# Mutations in a minibinder against a Uma2 family endonuclease

A tyrosine stands out from a helix of the target, a Uma2 family endonuclease from Pedobacter, with two arginines nearby. Together with neighbouring strands and loops, it forms the site for a helical minibinder of 63 residues. All structures and effects on binding described here come from computation, not experiment.

Target sequence: MEDNKDNKARSKRASKNYTEQIPEVRELKEIDLSGSYSYAHYLRWKFEERIELIKGKIFEMSAPATFHQEVSRELFGALYNYLKGHKCKVFCAPFDIRFPKGSKADRDIYNVVQPDICVICDLRKLDRKGCLGAPDLVVEILSPGNSRKELRIKYELYQEFGVREYWIVDPNSKMVLKHILSTSGMYVTEQFTISGGMFTSDLLPGFSLNLDEIFSSDVQP

Starting binder sequence: SEERRELEAKVRRNEAIQAAVGRMIEAAKAAGKGMEETIRQLTDLYDLYDHIIWSYEKQIAAL

Modelled complex:
């Protein structure tokens, strides 16, 4: 068979893959924000601003405040300690979650998010780039830069792609809104505050948090 | 039907959550100056649950 020699010659003349053919972008201002972009485009963006793609639209992420980071640390630590020896793994931002719809090719993925914390129990979804497919748990910790449109869009996104639990954490109100995916594919909501006892998870049996400890900080939000 | 009853239960649960957020908004207003961002965030959450309830009500109407 002469295939090895022929493949080597073709490799010298082969064009770059689809993603590598997309020009690099070094500044966010060079991007038409009204456009629609895939993960293939996202991979060519070499600027410092952190962004998310939701239905192909760019959403710029706010830098978290100290109090938001303290809440994130406490939540991540509690989940990490609970998950020692468990099949599931916990990750914190920056960490790309891609939501394919049919095709898994980078050029066909229009939803890419970086939640504050996620838990992934199907480790086959993990690759070099992050998570391909829905995590089992997503945690979003609210910041002053959040918008009503982003909240609605993320709720709908996580519900659509089958994220089993979605936690909205509001540090200002010291509250967690837990959304549990039912068999109908719609979330069932449960509210937790510091006065309402221990926070628990249906996804993670035996996991519990004292919200007083999570929201305790010397730094005001 | 079973599907209708399940959806109506989801509406009631979300209405209770929205009402609780509403009470938190009123408490923040009563606390006074310095609560403006807290009120804005809670209002955005209130509006999220308003949208969720509306979505369930549309599904009930389509049955």
């Amino acid at each position: 068979m002469e295939d090895n020699k022929d493949n080597k010659a073709r490799s010298k003349r082969a064009s770059k893959n689809y993603t590598e053919q997309i020009p690099e972008v070094r500044e966010l201002k060079e991007i038409d924000l009204s456009g629609s972009y895939s993960y293939a485009h996202y991979l060519r963006w070499k600027f410092e601003e952190r962004i998310e793609l939701i239905k192909g639209k760019i959403f710029e992420m706010s830098a978290p405040a100290t109090f938001h980071q303290e809440v994130s640390r406490e939540l991540f630590g509690a989940l990490y300690n609970y998950l020692k020896g468990h099949k599931c793994k916990v990750f914190c931002a920056p960490f790309d979650i891609r939501f394919p719809k049919g095709s898994k090719a980078d050029r066909d993925i229009y939803n890419v998010v970086q939640p504050d914390i996620c838990v992934i129990c199907d480790l086959r979804k993990l690759d070099r780039k992050g998570c391909l497919g829905a995590p089992d748990l997503v945690v979003e910790i609210l910041s002053p830069g959040n918008s009503r449109k982003e909240l609605r869009i993320k709720y709908e996104l996580y519900q659509e792609f089958g994220v089993r639990e979605y936690w909205i954490v509001d540090p200002n109100s010291k509250m967690v809104l837990k959304h549990i995916l039912s068999t109908s594919g719609m979330y069932v909501t449960e509210q937790f505050t510091i006065s309402g006892g221990m926070f628990t998870s249906d996804l993670l049996p035996g996991f519990s948090l004292n919200l007083d400890e999570i929201f305790s900080s010397d730094v005001q939000p | 039907s079973e599907e209708r009853r399940e959806l109506e239960a989801k509406v009631r649960r979300n209405e209770a959550i929205q009402a609780a957020v509403g009470r938190m908004i009123e408490a923040a207003k009563a606390a006074g100056k310095g609560m403006e961002e807290t009120i804005r965030q809670l209002t955005d959450l209130y509006d999220l649950y308003d949208h969720i309830i509306w979505s369930y009500e549309k599904q009930i109407a389509a049955l």

The binder's second helix makes most of the initial contacts, including those with the target's Arg148, Arg152 and Tyr155, while its first helix lies against the strands. Each design is made from, and compared with, the best so far, called the working design.

## L42N

L42N is predicted to improve binding. Leu42, on the binder's second helix, only grazes the target's Asp170, Ser173 and Met175, whereas Asn42 hydrogen-bonds to Ser173. Binder Gln41 also gains a hydrogen bond to Asn172, although Lys10 loses one to Ser184. A small amide plausibly suits this polar patch better than leucine. Asn42 enters the working design.

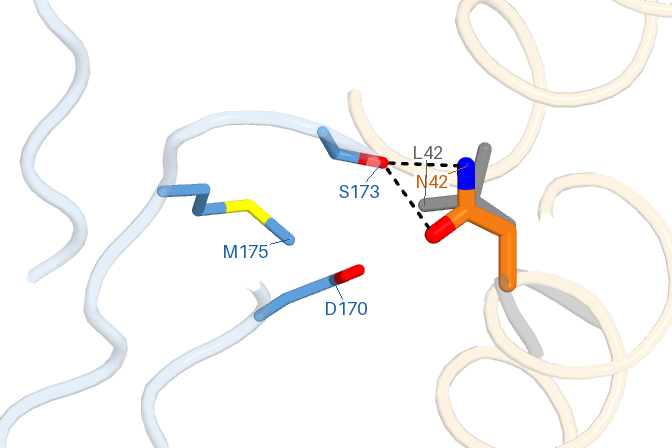
L42N beside Asp170, Ser173 and Met175, with the old side chain in gray, the new in orange and target residues in blue. These views use one predicted model apiece and draw its polar contacts as dashes; the text counts only contacts that most of the models share.

## I52L

The I52L design ranks worse. Both isomers pack against the target's Tyr155 from the second helix, so the contacts do not explain the difference. Ile52 stays.

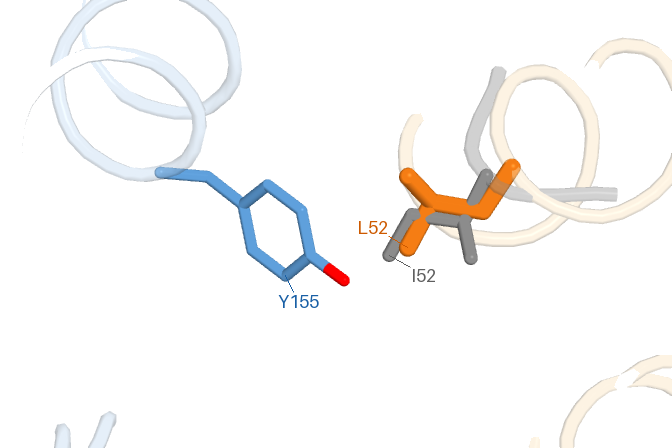
I52L with the target's Tyr155.

## Q41L

The calculation disfavors Q41L. Binder Gln41 hydrogen-bonds to Asn172 and the backbone of Ser143, in separate target loops. Leucine merely rests against Ser143, probably too little to compensate for losing those bonds.

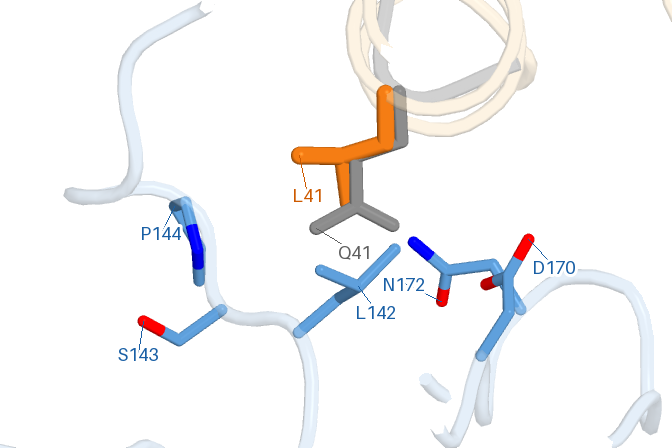
Q41L among target residues including Leu142, Ser143 and Asn172.

## R13I

R13I is predicted to be strongly deleterious. Arg13, on the binder's first helix, packs against the target's Val188. Isoleucine might seem a natural partner for valine, but the mutant yields no reliable binding arrangement, leaving the cause uncertain.

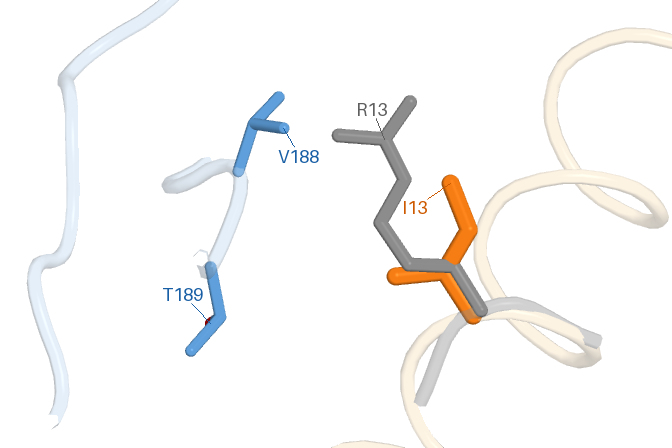
R13I near the target's Val188 and Thr189.

## I17L/N42E

Together, I17L and N42E are predicted to impair binding. Binder residue 17, on the first helix, exchanges the target's Thr189 for Gln191 as its packing partner. Glu42 loses the Ser173 hydrogen bond and brings a negative charge close to Asp170. The binder shifts, gaining contacts through Asn14, His51 and Tyr56 but losing packing through Arg13, Met24 and Thr38. Repulsion is a plausible cause, although the mutations' effects cannot be separated.

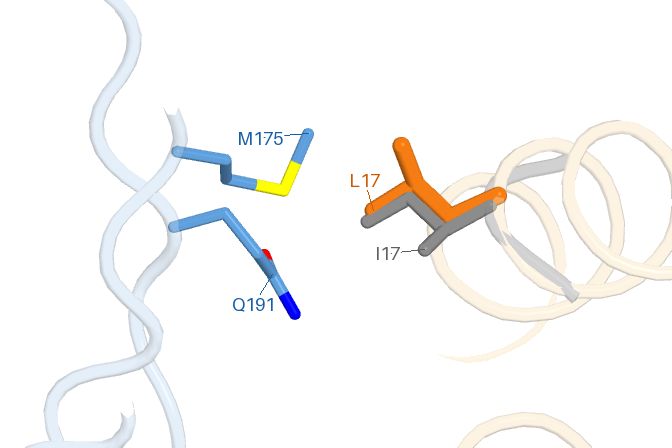
I17L with the target's Met175 and Gln191, the old binder superimposed on the new pose.

## R13F

R13F ranks much worse. With phenylalanine replacing the arginine that lies against the target's Val188, the complex cannot be modelled with confidence. Since isoleucine behaves similarly, the position may need a flexible or polar side chain.

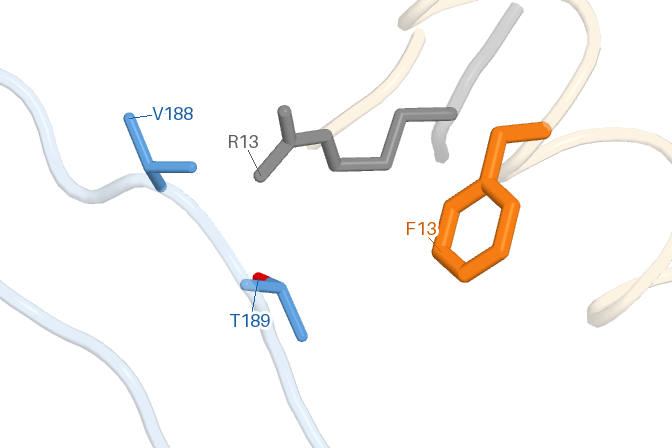
R13F beside the target's Val188 and Thr189.

## N42Q

N42Q is disfavored by the calculation. Glutamine retains the hydrogen bond to the target's Ser173, so the contacts offer no clear explanation. Its extra methylene may fit less comfortably, and Asn42 remains.

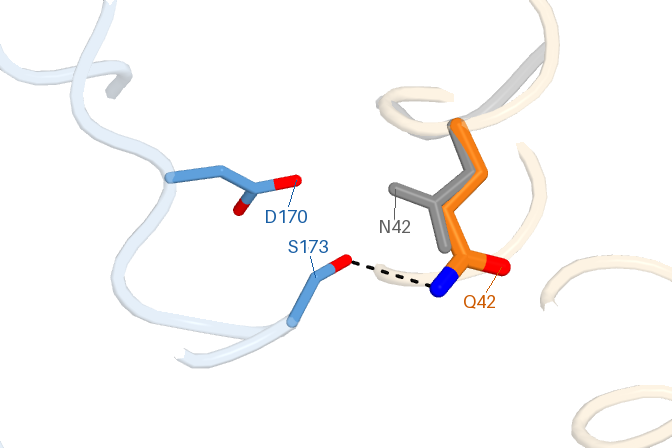
N42Q with the target's Asp170 and Ser173.

## I17H/Y56W

The I17H/Y56W pair is predicted to impair binding severely. In the working design, Ile17 packs on the target's Thr189, while Tyr56, late in the second helix, packs on Met186 and hydrogen-bonds to the Tyr187 backbone. The mutant has no dependable docking position. Either the more polar histidine or the bulkier tryptophan could be responsible, or both.

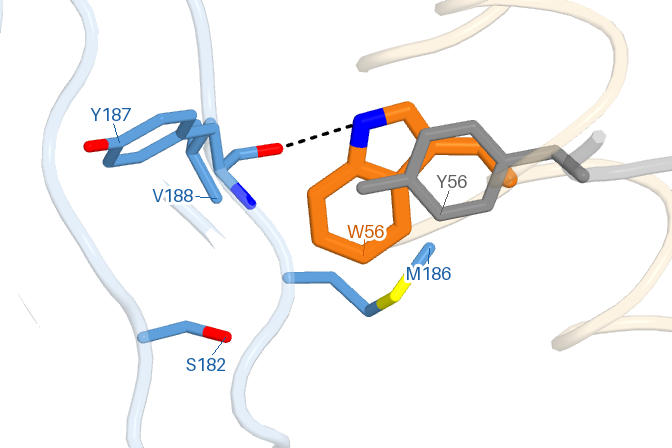
Y56W near the target's Ser182, Met186, Tyr187 and Val188.

## S55Q

S55Q is predicted to be beneficial. Ser55, on the binder's second helix, just brushes the target's Met186, and Gln55 comes similarly close to Glu156. Such faint contacts do not account for the gain, although glutamine generally favors a helix more than serine does. Gln55 is carried forward.

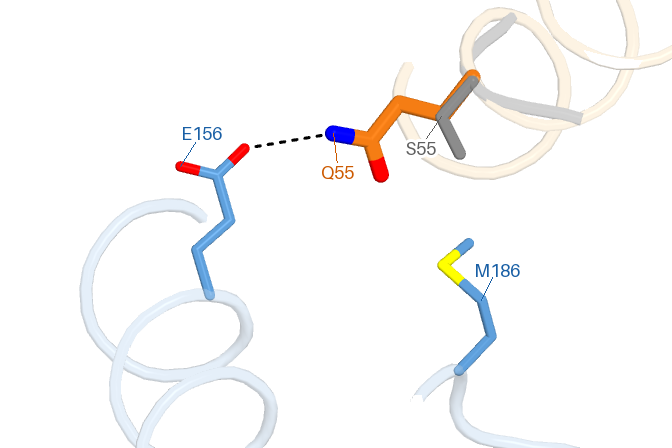
S55Q with the target's Glu156 and Met186.

## M24L/R40Y

M24L/R40Y ranks about level with the working design. The binder adopts a different pose, in which Leu24, on the first helix, lacks the contact that methionine makes with the target's Met175. Tyr40 replaces arginine's hydrogen bond to the Asn146 backbone with one to the Gly145 backbone, and packs on Pro144. Gains and losses may cancel, and neither mutation is retained.

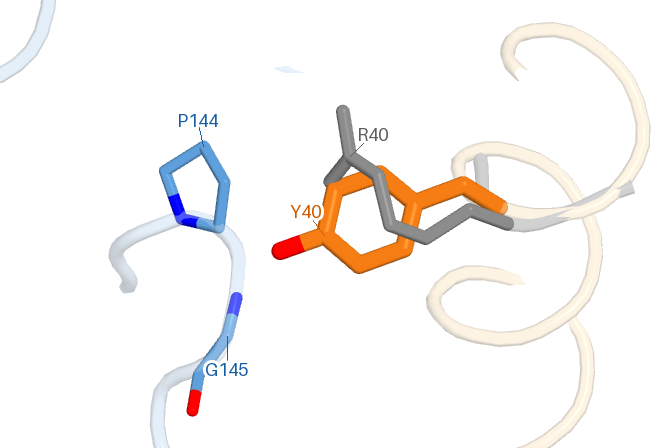
R40Y with the target's Pro144 and Gly145, the old binder overlaid on the new pose.

## K33S

K33S is predicted to be neutral. This is consistent with its location in a binder loop, where neither lysine nor serine makes a persistent contact with the target. Lys33 stays.

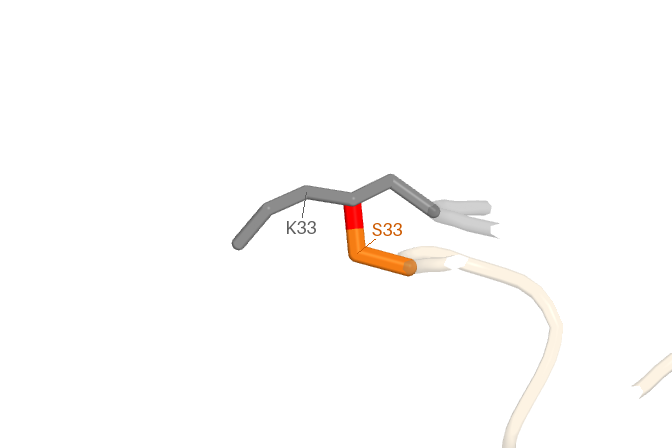
K33S, with no target residue near enough to be drawn.

## K10W/Y49F

The calculation favors K10W/Y49F. On the first helix, Trp10 packs against the target's Val188, as lysine does in the working design, but offers a broader nonpolar face. On the second, Phe49 preserves tyrosine's packing on Leu177 and Thr189 while giving up its hydrogen bonds to His179 and Thr189.

Elsewhere, binder Ile17 gains packing on Gln191 and His51 on Glu156, and Gln55 now hydrogen-bonds to Gln159. Arg13 loses its Val188 contact, which suggests that this packing alone does not explain the earlier sensitivity of position 13. Neither mutation can be credited individually, and both join the working design.

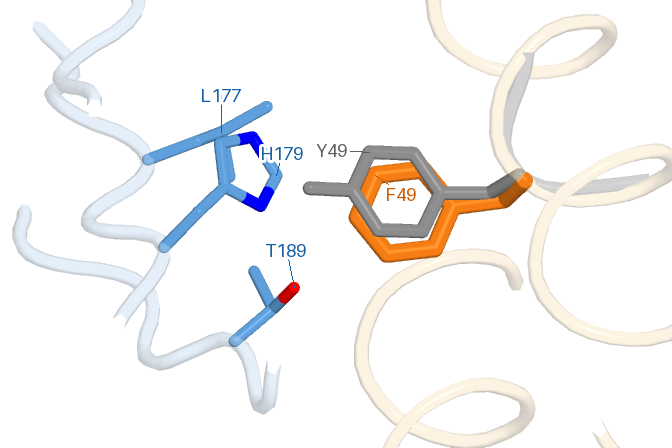
Y49F with the target's Leu177, His179 and Thr189.

## Q41M

Q41M leaves predicted binding essentially unchanged. Methionine forfeits glutamine's hydrogen bonds but packs against the target's Leu142, Ser143 and Asn172. Unlike leucine, it seems able to compensate by reaching both loops. Gln41 is kept.

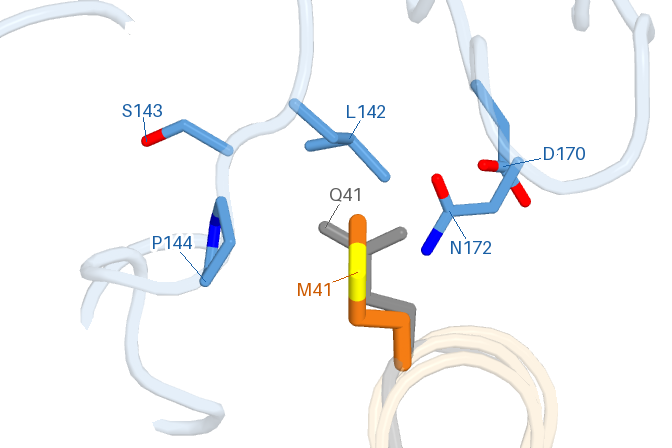
Q41M among target residues including Leu142, Ser143 and Asn172.

## I17M

The I17M design ranks about the same. Methionine keeps isoleucine's packing on the target's Thr189 and Gln191 and adds Glu190. Binder Trp10 also reaches Ser182 and Met186, and His51 reaches Tyr155. The additional contacts bring no predicted advantage, so Ile17 remains.

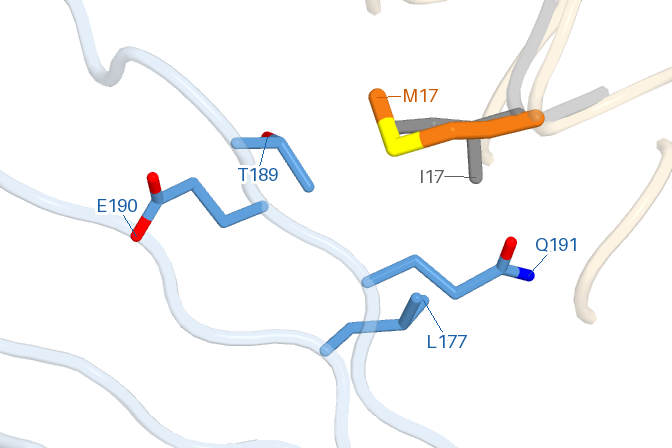
I17M with the target's Leu177, Thr189, Glu190 and Gln191.

## E37F/L48M

E37F/L48M is predicted to be highly deleterious. The binder takes a different pose, with both second-helix positions leaving their partners. Glu37 packs on the target's Pro144, whereas Phe37 only skims Pro221. Leu48 lies against Arg152 and Tyr155, whereas Met48 meets Leu142, Asp170 and Leu177. The original seating of the helix seems preferable, but either mutation could drive the rearrangement.

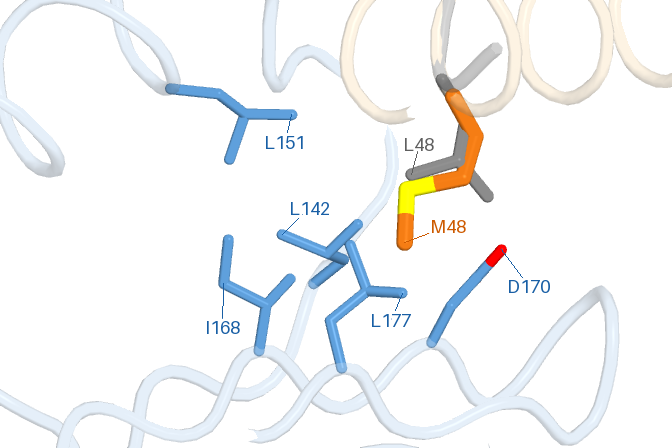
L48M near target residues including Leu142, Asp170 and Leu177, the old binder superimposed on the new pose.

## L48E

L48E ranks far worse. Leu48 packs against the target's Tyr155 ring and Arg152, and with glutamate no trustworthy complex is obtained. Despite the nearby arginines, this position probably needs nonpolar packing, since burying a carboxylate is costly.

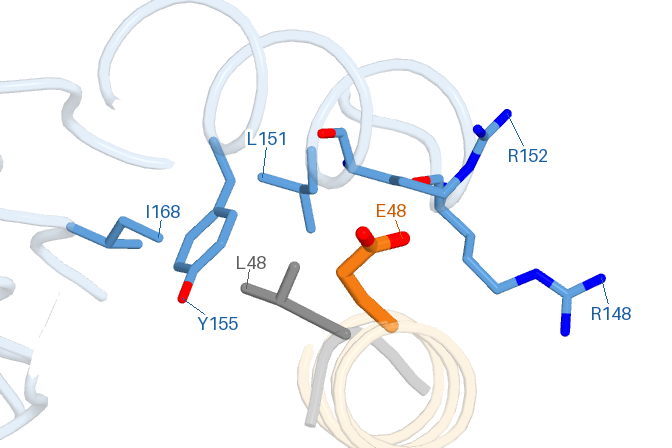
L48E among target residues including Arg148, Arg152 and Tyr155.

## The final design and what the target wants

The best design carries K10W/L42N/Y49F/S55Q. It ranks far better than the start, and its interface is predicted with confidence.

Final binder sequence: SEERRELEAWVRRNEAIQAAVGRMIEAAKAAGKGMEETIRQNTDLYDLFDHIIWQYEKQIAAL

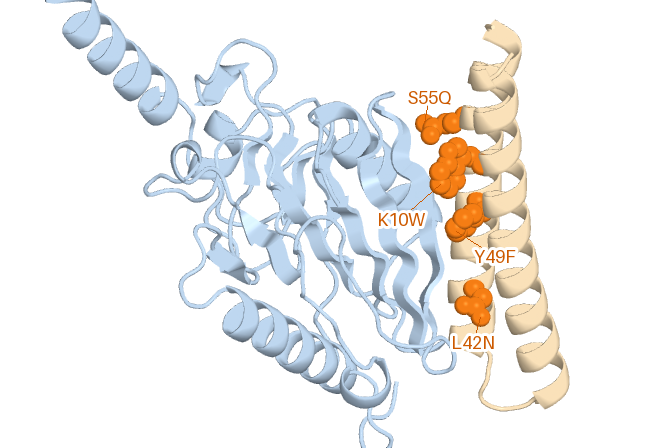
The final complex, with the target in pale blue, the binder in pale orange and side chains that differ from the start as orange spheres.

The predictions favor a nonpolar face on the binder's second helix, with Leu48 and Ile52 against the target's Tyr155, and Leu45 and Phe49 over Leu142 and Leu177. Polar side chains border this face. The short amide of Asn42 suits Ser173, Gln55 reaches Gln159, and position 41 accepts glutamine or methionine to span the loops. Binder Asp47 pairs with Arg148 and His51 with Glu156, although neither is varied here.

Along the target's strands, the calculation supports Trp10 in combination with Phe49, isoleucine or methionine at binder position 17, and keeping Arg13 and Tyr56, the latter changed only in a pair. It argues most strongly against isoleucine or phenylalanine at 13, glutamate at 48, and the combinations I17H/Y56W and E37F/L48M. It also disfavors leucine at 41 or 52, glutamine at 42 and, less certainly, an acidic side chain facing the target's Asp170.